# Side-chain replacements in a minibinder against RecX

The binder covers a largely helical surface of the regulatory protein RecX from Cytophagales, where a methionine-rich hydrophobic patch lies beside several arginines. The target sequence may represent a single domain of the protein.

Target sequence: MERSDLLKHAKAKAAKYCAGRERSPKQVLDKCQAWELTEEEALELLQQLVHERFVDEHRFARAFCHDKFEFNQWGKIRIRQELSRHQVSESAMSEGLTAISDERYEQVLQDLASRKWESLHREENDWVRKQKTMAYLMRKGFEMSLVSSITDQLPHTNS

Starting binder, 82 residues: GLEEIEREFLAITEQYEQMEESGNSTDAEKRRLLDRARRLRAKFERLVAEYERRGEPLPPHVQSAMLALLDASIAEYEALLA

The two are predicted to dock like this:
């Protein structure tokens, strides 16, 4: 296959790949590598896709943050960490995270805290039960100040 | 600041979970995980001291919670090498 035909086919595949869902610059570059494009060819193709609006880092970041928060119940620390691997700008990342309403964020955190706390009903030591609840919420990626505040409001087993 | 500590704690926890799921971790990998957790604990203590010098101390319950989580992790990782 001539090189020019390979590049035309790669652009068509990339456009189809991007049409299926929002794609990050990183995801497109990884696909280009799998299609055996050179780094220069991949960057040029990515620029074309951005120009033609097939790739939009702000759309990607908004979709990523929404999906990870709503379906995986991740906190913003974890969402930001994973999103940073996608070669999106700081402005796109901040926009996506800010789109998560504070009210909804605290509701999800409170629900996770209460459910985890209740699941630990056999833990008779309230300090240990609180620590396990906090560890779980930290692994979900929620901020320690919010986690501490929410877990302080949980009921005592012996009060 | 505190967000960096939180990100590093999350990363250490994820590393540990992956090592547990794989069952393939070497003593070198376990030692690196432990060292990483110990460095994070030291980093957090320096952050606490820095905030105190600025007159903006972290709330005591945040300090105790983070230290307790770090110490529990370190103890668990020390057990991997025992």
């Amino acid at each position: 296959m001539e090189r020019s035909d390979l590049l035309k086919h790669a652009k068509a595949k990339a456009a189809k790949y991007c049409a299926g869902r929002e794609r990050s610059p990183k995801q497109v570059l990884d696909k280009c590598q799998a299609w055996e494009l050179t780094e220069e060819e991949a960057l040029e193709l990515l620029q074309q896709l951005v120009h033609e609006r097939f790739v939009d880092e702000h759309r990607f970041a908004r979709a990523f943050c929404h999906d990870k928060f709503e379906f995986n119940q991740w906190g913003k620390i974890r969402i930001r960490q994973e999103l940073s691997r996608h070669q999106v700008s700081e402005s796109a990342m901040s926009e996506g995270l800010t789109a998560i309403s504070d009210e909804r964020y605290e509701q999800v955190l409170q629900d996770l805290a209460s459910r985890k706390w209740e699941s630990l009903h056999r833990e008779e030591n309230d300090w240990v039960r609180k620590q396990k609840t906090m560890a779980y919420l930290m692994r979900k990626g929620f901020e320690m100040s919010l986690v501490s505040s929410i877990t302080d409001q949980l009921p005592h087993t012996n009060s | 600041g505190l967000e960096e500590i939180e990100r590093e704690f999350l990363a250490i926890t994820e590393q540990y979970e992956q090592m547990e799921e794989s069952g393939n971790s070497t003593d070198a990998e376990k030692r690196r995980l432990l060292d990483r957790a110990r460095r994070l604990r030291a980093k957090f203590e320096r952050l606490v001291a820095e905030y105190e010098r600025r007159g903006e101390p972290l709330p005591p319950h945040v300090q105790s919670a983070m230290l307790a989580l770090l110490d529990a992790s370190i103890a668990e990782y020390e057990a991997l090498l025992a």

The binder initially meets this surface with helices 1 and 3. Helix 1 runs past the target's I77, R78, R80, M138 and R139, while helix 3 lies against its M134, A135 and M144. All structures and binding effects are computed rather than measured, and may be mistaken. Each candidate makes one replacement in the incumbent, the best design up to that point, and is compared with it.

## 1. Candidate E3M

The predicted effect of E3M on binding is neutral. In helix 1 of the binder, E3 lies against the target's I77 and forms a salt bridge with its R80. Methionine gives up both interactions and only grazes R80. The ion pair therefore seems dispensable, perhaps because water competes for the charged groups. The starting design remains the incumbent.

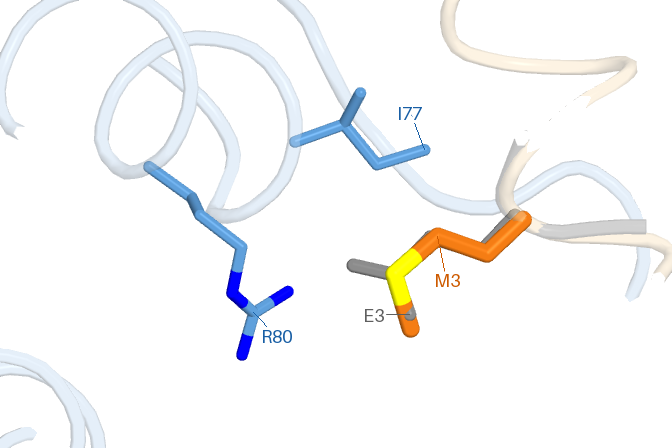
E3M beside target residues I77 and R80, with the old side chain in gray, the new one in orange and the target's residues in blue. These views use one predicted model apiece and draw its polar contacts as dashes; the text follows the consensus of the predictions, so the two can differ.

## 2. Candidate L69F

L69F on the target: a probable impairment, by prediction. The binder's L69, in helix 3, rests against the target's A135. With phenylalanine, the complex cannot be modelled reliably, so no new contacts can be described. A rigid aromatic ring may fit this spot less well than a branched aliphatic side chain. Leucine stays.

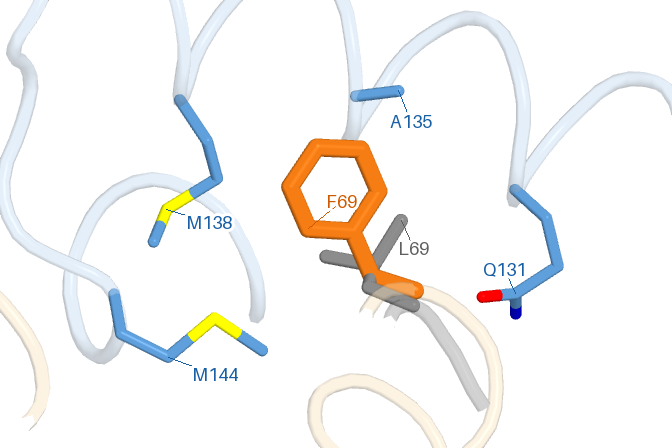
L69F with target residues Q131, A135, M138 and M144.

## 3. Candidate A65L

Predicted affinity with A65L declines from that of the incumbent. The binder's A65, also in helix 3, sets its methyl group against the target's M134. Leucine offers more hydrophobic surface, but the resulting binding geometry is uncertain. One possible reading is that the helix approaches too closely here to admit a larger side chain. The replacement is dropped.

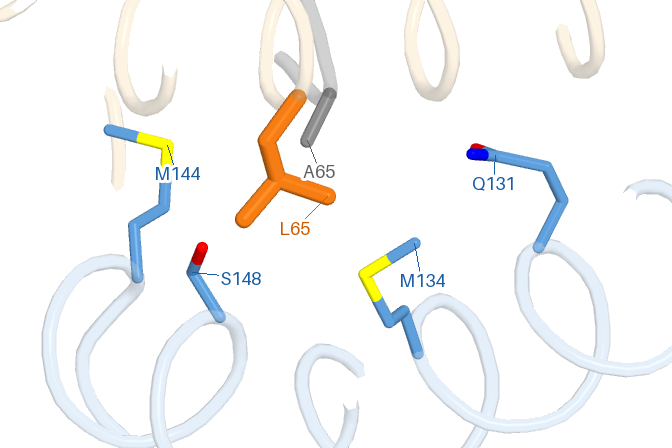
A65L with target residues Q131, M134, M144 and S148.

## 4. Candidate A65V

The computed effect of A65V on binding is negative. Valine is a smaller step up from the alanine that touches the target's M134, yet it too yields no dependable arrangement of the complex. Both results are consistent with limited room, and valine also favors helices less than alanine does. A65 is retained.

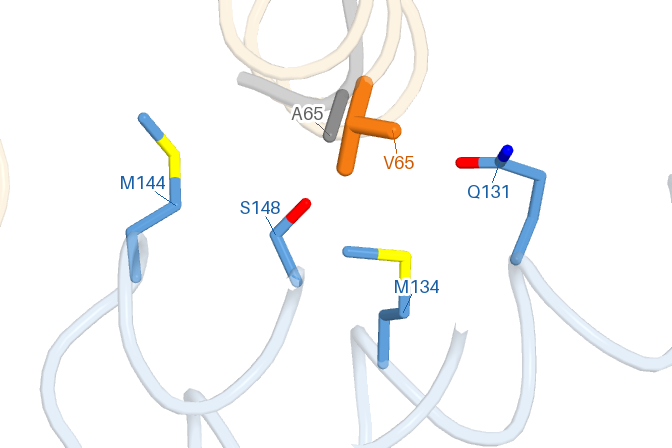
A65V with target residues Q131, M134, M144 and S148.

## 5. Candidate A11Q

A11Q is predicted to be an improvement on the target. Position 11, in the binder's helix 1, makes only glancing contact with the target's Q81, whether as alanine or glutamine. The difference appears in helix 3, where L69 now also reaches the target's M134 and M144. A subtle shift in how the binder sits could be responsible, but the local contacts do not explain the gain. This candidate becomes the incumbent.

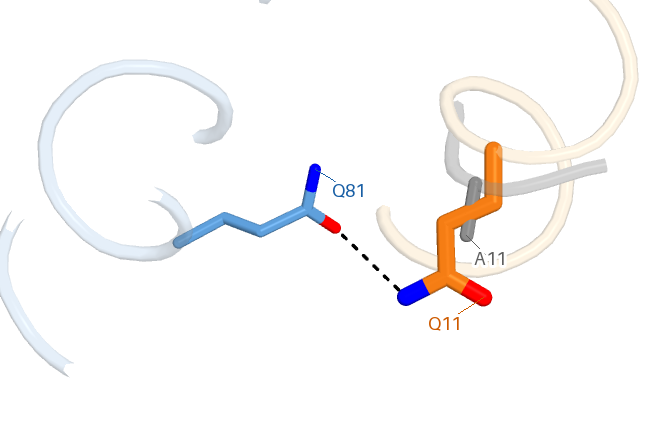
A11Q with target residue Q81.

## 6. Candidate E14M

Modelled affinity with E14M falls below the incumbent's. In helix 1, the binder's E14 sits near a like charge, the target's E82. Methionine removes that apparent repulsion and rests against E82, while the binder's Q11 settles against Q81. These contacts do not account for the decline, although an acid may be useful so near the target's arginines. E14 is kept.

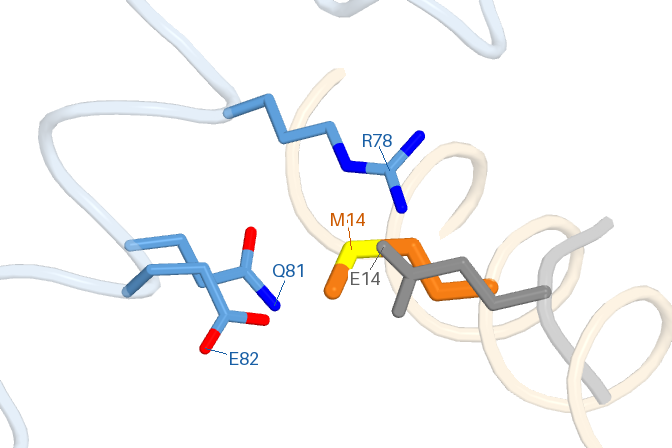
E14M with target residues R78, Q81 and E82.

## 7. Candidate H61F

The expected effect of H61F on binding is negative. The binder's H61, in helix 3, brushes the target's S148 and D152. Phenylalanine makes fuller contact with S148, and the binder's A68 gains contact with the target's Q131. These target residues are polar, so a ring unable to form ordinary hydrogen bonds may suit the area less well than histidine. The incumbent stands.

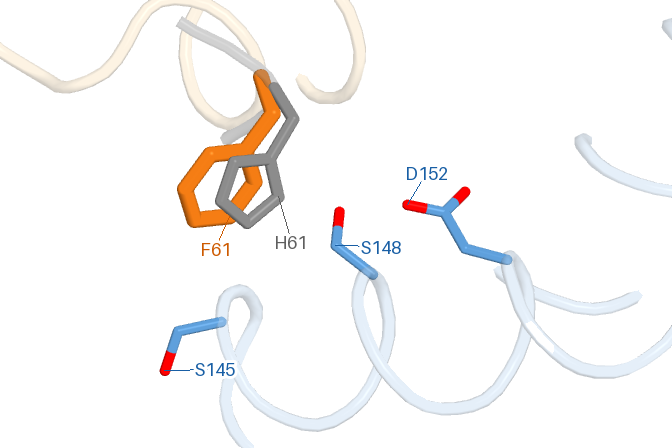
H61F with target residues S145, S148 and D152.

## 8. Candidate V62Y

V62Y on the target: a large predicted impairment. The binder's V62, in helix 3, sits against the target's S145, whereas tyrosine lies against M144 instead. Although aromatic rings often pair well with methionine, this one may be too bulky for the space that valine fills. V62 remains.

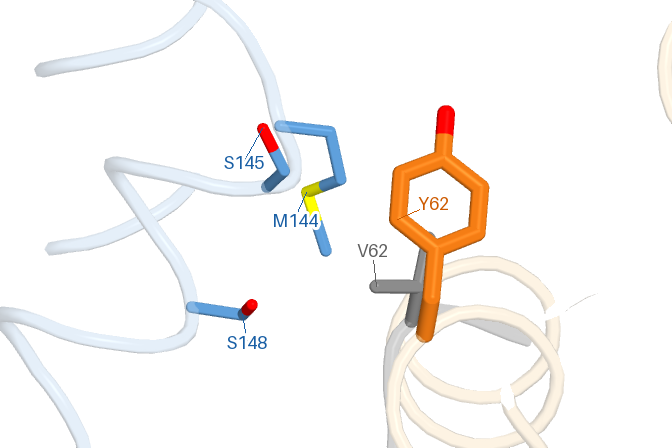
V62Y with target residues M144, S145 and S148.

## 9. Candidate L69M

Computed affinity with L69M is lower than the incumbent's. The binder's L69 now spans the target's M134, A135 and M144. Methionine keeps these partners and adds M138, and the binder's Q11 moves against Q81. The wider reach brings no benefit, possibly because a flexible chain costs more to immobilize and matches the patch less closely than leucine. The replacement is not adopted.

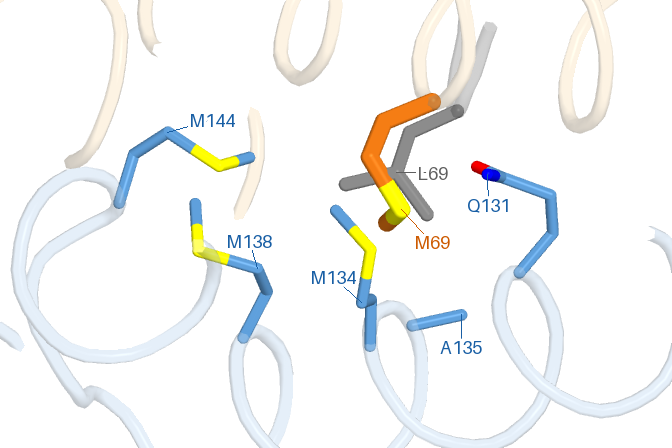
L69M with target residues Q131, M134, A135, M138 and M144.

## 10. Candidate T13D

The predicted effect of T13D on binding is negative. In helix 1, the binder's T13 lies against the target's R139. Aspartate keeps that contact and adds a salt bridge, but the binder's E17 loses its own bridge to R139, so one ion pair seems merely to displace another.

Elsewhere, the binder's E14 pairs with the target's R85, and its H61 hydrogen-bonds to S148. The binder's L69 trades M134 for M138, while its E6 loses M138. This rearrangement may contribute to the decline, and the incumbent is unchanged.

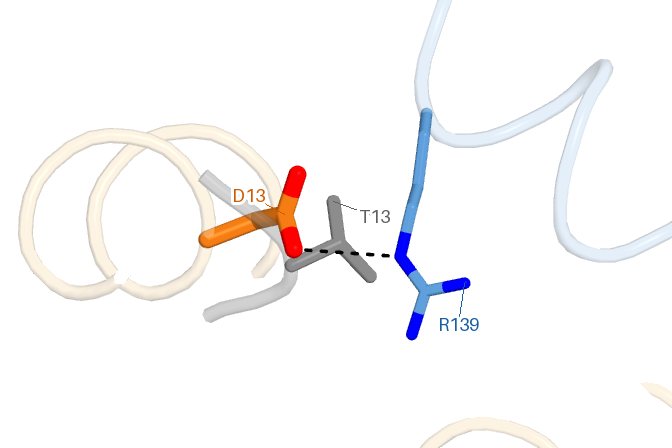
T13D with target residue R139.

## 11. Candidate L10E

L10E is expected to impair binding to the target severely. The binder's L10, in helix 1, nestles among the target's I77, R78 and R139. Glutamate loses I77, stays against both arginines and forms a salt bridge with R78. The binder's Q11 also gains contact with Q81, and its E14 is no longer close to the target's E82.

Much of this looks favorable, but stripping water from a carboxylate in a sheltered position may cost more than the ion pair returns. L10 is kept.

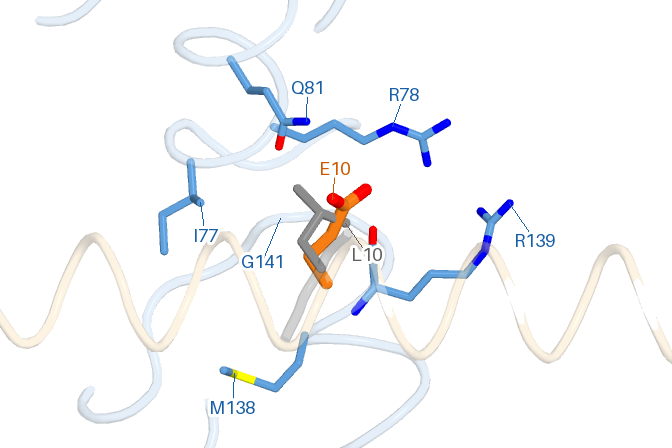
L10E with target residues I77, R78, Q81, M138, R139 and G141.

## 12. Candidate T13S

Predicted affinity with T13S improves on the incumbent's. Serine at binder position 13 lies against the target's R139 just as threonine does, so the contacts offer no clear explanation. Removing the methyl group may ease the fit while keeping a neutral hydroxyl, which, unlike aspartate, would not compete with the binder's E17 as a counter-charge. The new incumbent carries A11Q and T13S.

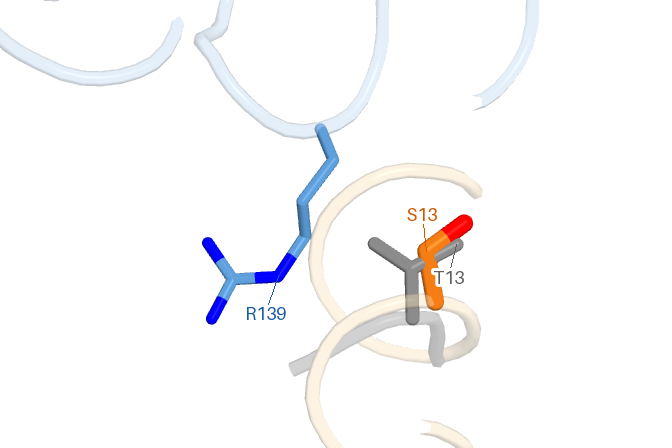
T13S with target residue R139.

## 13. Candidate A68D

The modelled effect of A68D on binding is strongly positive. In helix 3, the binder's A68 touches the target's W127, and aspartate does the same without a new salt bridge or hydrogen bond of its own. The additions lie elsewhere: the binder's F9 meets the target's A135, its S13 hydrogen-bonds to R139, and its A72 meets Q131.

Since both helices gain contacts, the replacement may improve the seating of the whole binder, though how it does so is unclear. A68D joins A11Q and T13S in the incumbent.

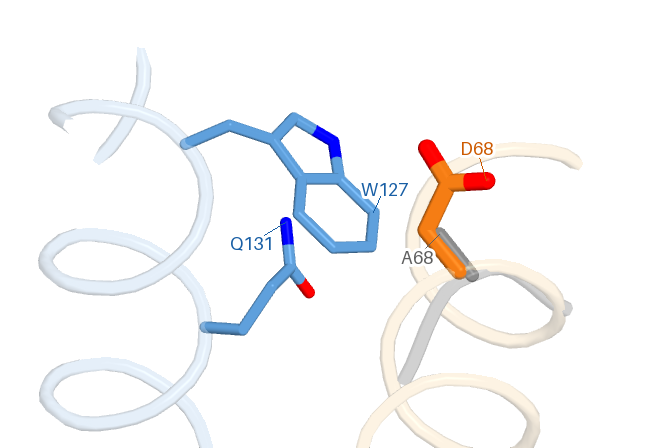
A68D with target residues W127 and Q131.

## 14. Candidate L69S

L69S on the target: a severe impairment, as computed. Where the binder's leucine fits against the target's M134, A135 and M144, serine only skims Q131, M134 and M144. Helix 1 also loses the contacts of its R7 with Q81 and its F9 with A135, along with the hydrogen bond from S13 to R139. A small polar side chain probably leaves the hydrophobic patch unfilled and loosens the wider interface. L69 stays.

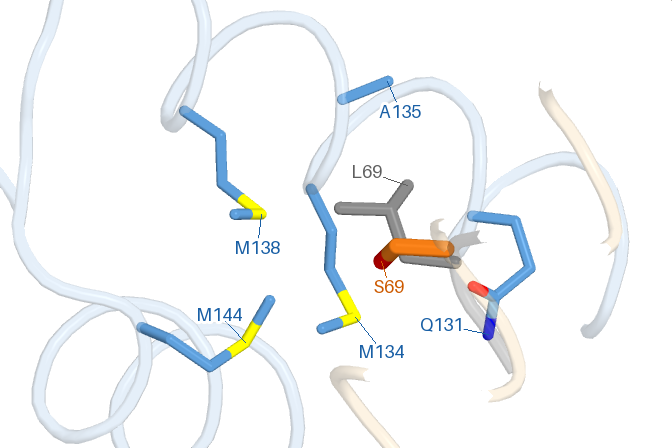
L69S with target residues Q131, M134, A135, M138 and M144.

## 15. Candidate L10Q

Expected affinity with L10Q shows no real departure from the incumbent's. Like leucine, glutamine at binder position 10 lies along the target's R78 and R139. It adds a hydrogen bond to the R139 backbone, while the binder's S13 loses its bond to that residue, and the two changes may cancel. Because glutamine and glutamate are similar in shape, the earlier penalty from L10E probably reflects charge rather than polarity alone. The incumbent keeps leucine.

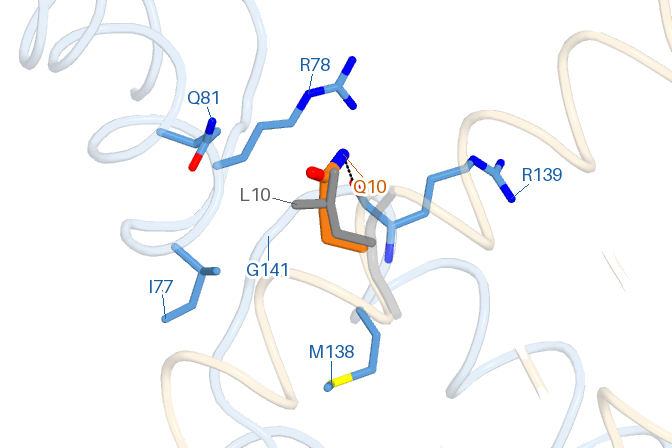
L10Q with target residues I77, R78, Q81, M138, R139 and G141.

## 16. Candidate F9Y

The computed effect of F9Y on binding is neutral. The binder's F9, in helix 1, covers the target's A135 and M138, and tyrosine covers the same residues. The ring appears to supply the useful contact, with the hydroxyl tolerated but finding no partner on the target. F9 is retained.

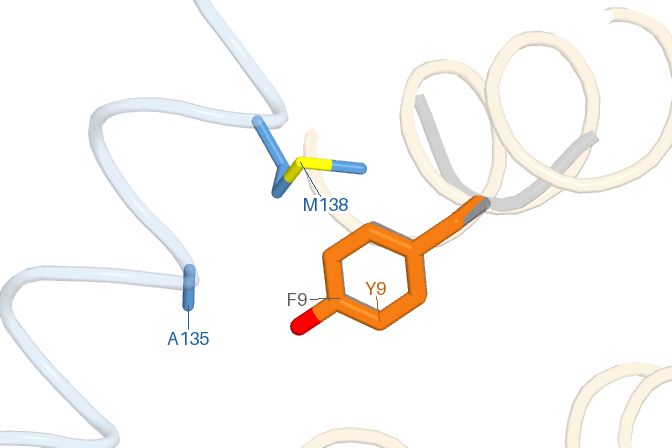
F9Y with target residues A135 and M138.

## 17. Candidate L69Y

L69Y is predicted to be a major impairment on the target. Compared with leucine, tyrosine at binder position 69 keeps the target's A135 and M144 but exchanges M134 for M138. In helix 1, E6 loses M138 and M144, and R7 loses Q81, while E3 gains I77 and L10 gains I77 and Q81.

The ring may intrude where helix 1 normally sits and displace it. Together with phenylalanine, methionine and serine, this suggests that the site selects for shape as well as hydrophobicity. The replacement is dropped.

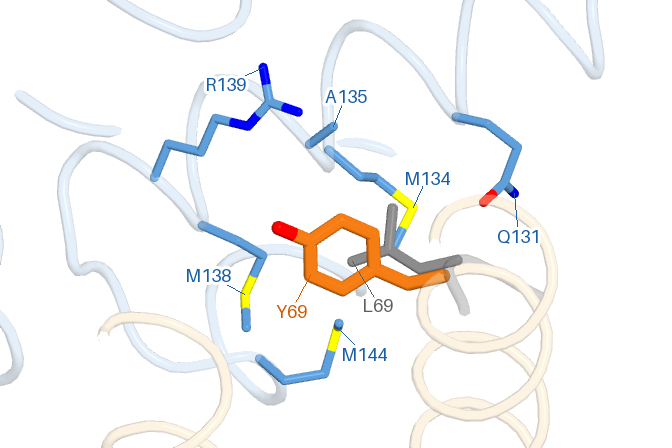
L69Y with target residues Q131, M134, A135, M138, R139 and M144.

## The resulting design

The best design overall carries A11Q, T13S and A68D. It is predicted to bind far better than the starting design, and its interface is modelled with confidence.

Final binder sequence: GLEEIEREFLQISEQYEQMEESGNSTDAEKRRLLDRARRLRAKFERLVAEYERRGEPLPPHVQSAMLDLLDASIAEYEALLA

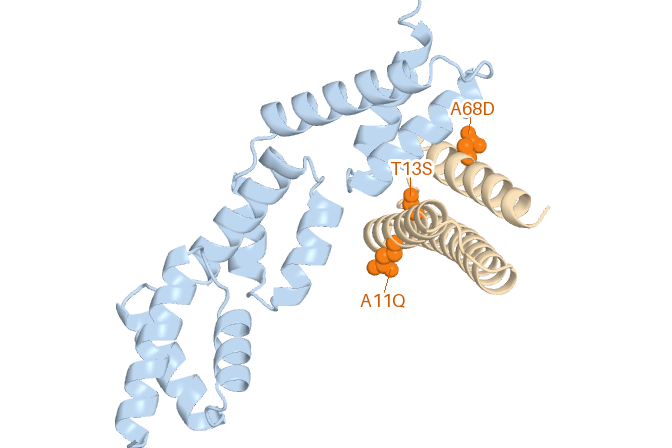
The whole final complex, with the target in pale blue, the binder in pale orange and side chains that differ from the start as orange spheres.

## What the predictions favor on this target

Over the target's hydrophobic patch, the predictions favor close-fitting nonpolar side chains on helix 3. Binder position 69 prefers leucine, against M134, A135 and M144, to every alternative tried. The binder's V62 and M66 also cover the target's M144, and compact residues are preferred at 62 and 65. Toward the polar margin, histidine is favored over phenylalanine at 61. Aspartate at 68, beside the target's W127, gives the largest predicted gain, apparently indirectly.

Helix 1 needs an intact mix of nonpolar and polar contacts. Position 9 accepts either phenylalanine or tyrosine over the target's A135 and M138, and position 10 accepts uncharged leucine or glutamine along R78 and R139. Glutamine at 11 and serine at 13 are favored, and in the final model they hydrogen-bond to the target's Q81 and R139, respectively. There the binder's E14 pairs with R78, its E17 pairs with R139, and its E6 hydrogen-bonds to the M144 backbone, although of these acids only E14 is tested. The salt bridge from binder E3 to the target's R80 appears optional.

The predictions argue against extra bulk at binder positions 62, 65 and 69, serine at 69, methionine at 14, and acids at 10 or 13, even though those acids form salt bridges. On this surface, an added contact is a poor guide to predicted affinity unless the side chain also suits the space and its neighbors.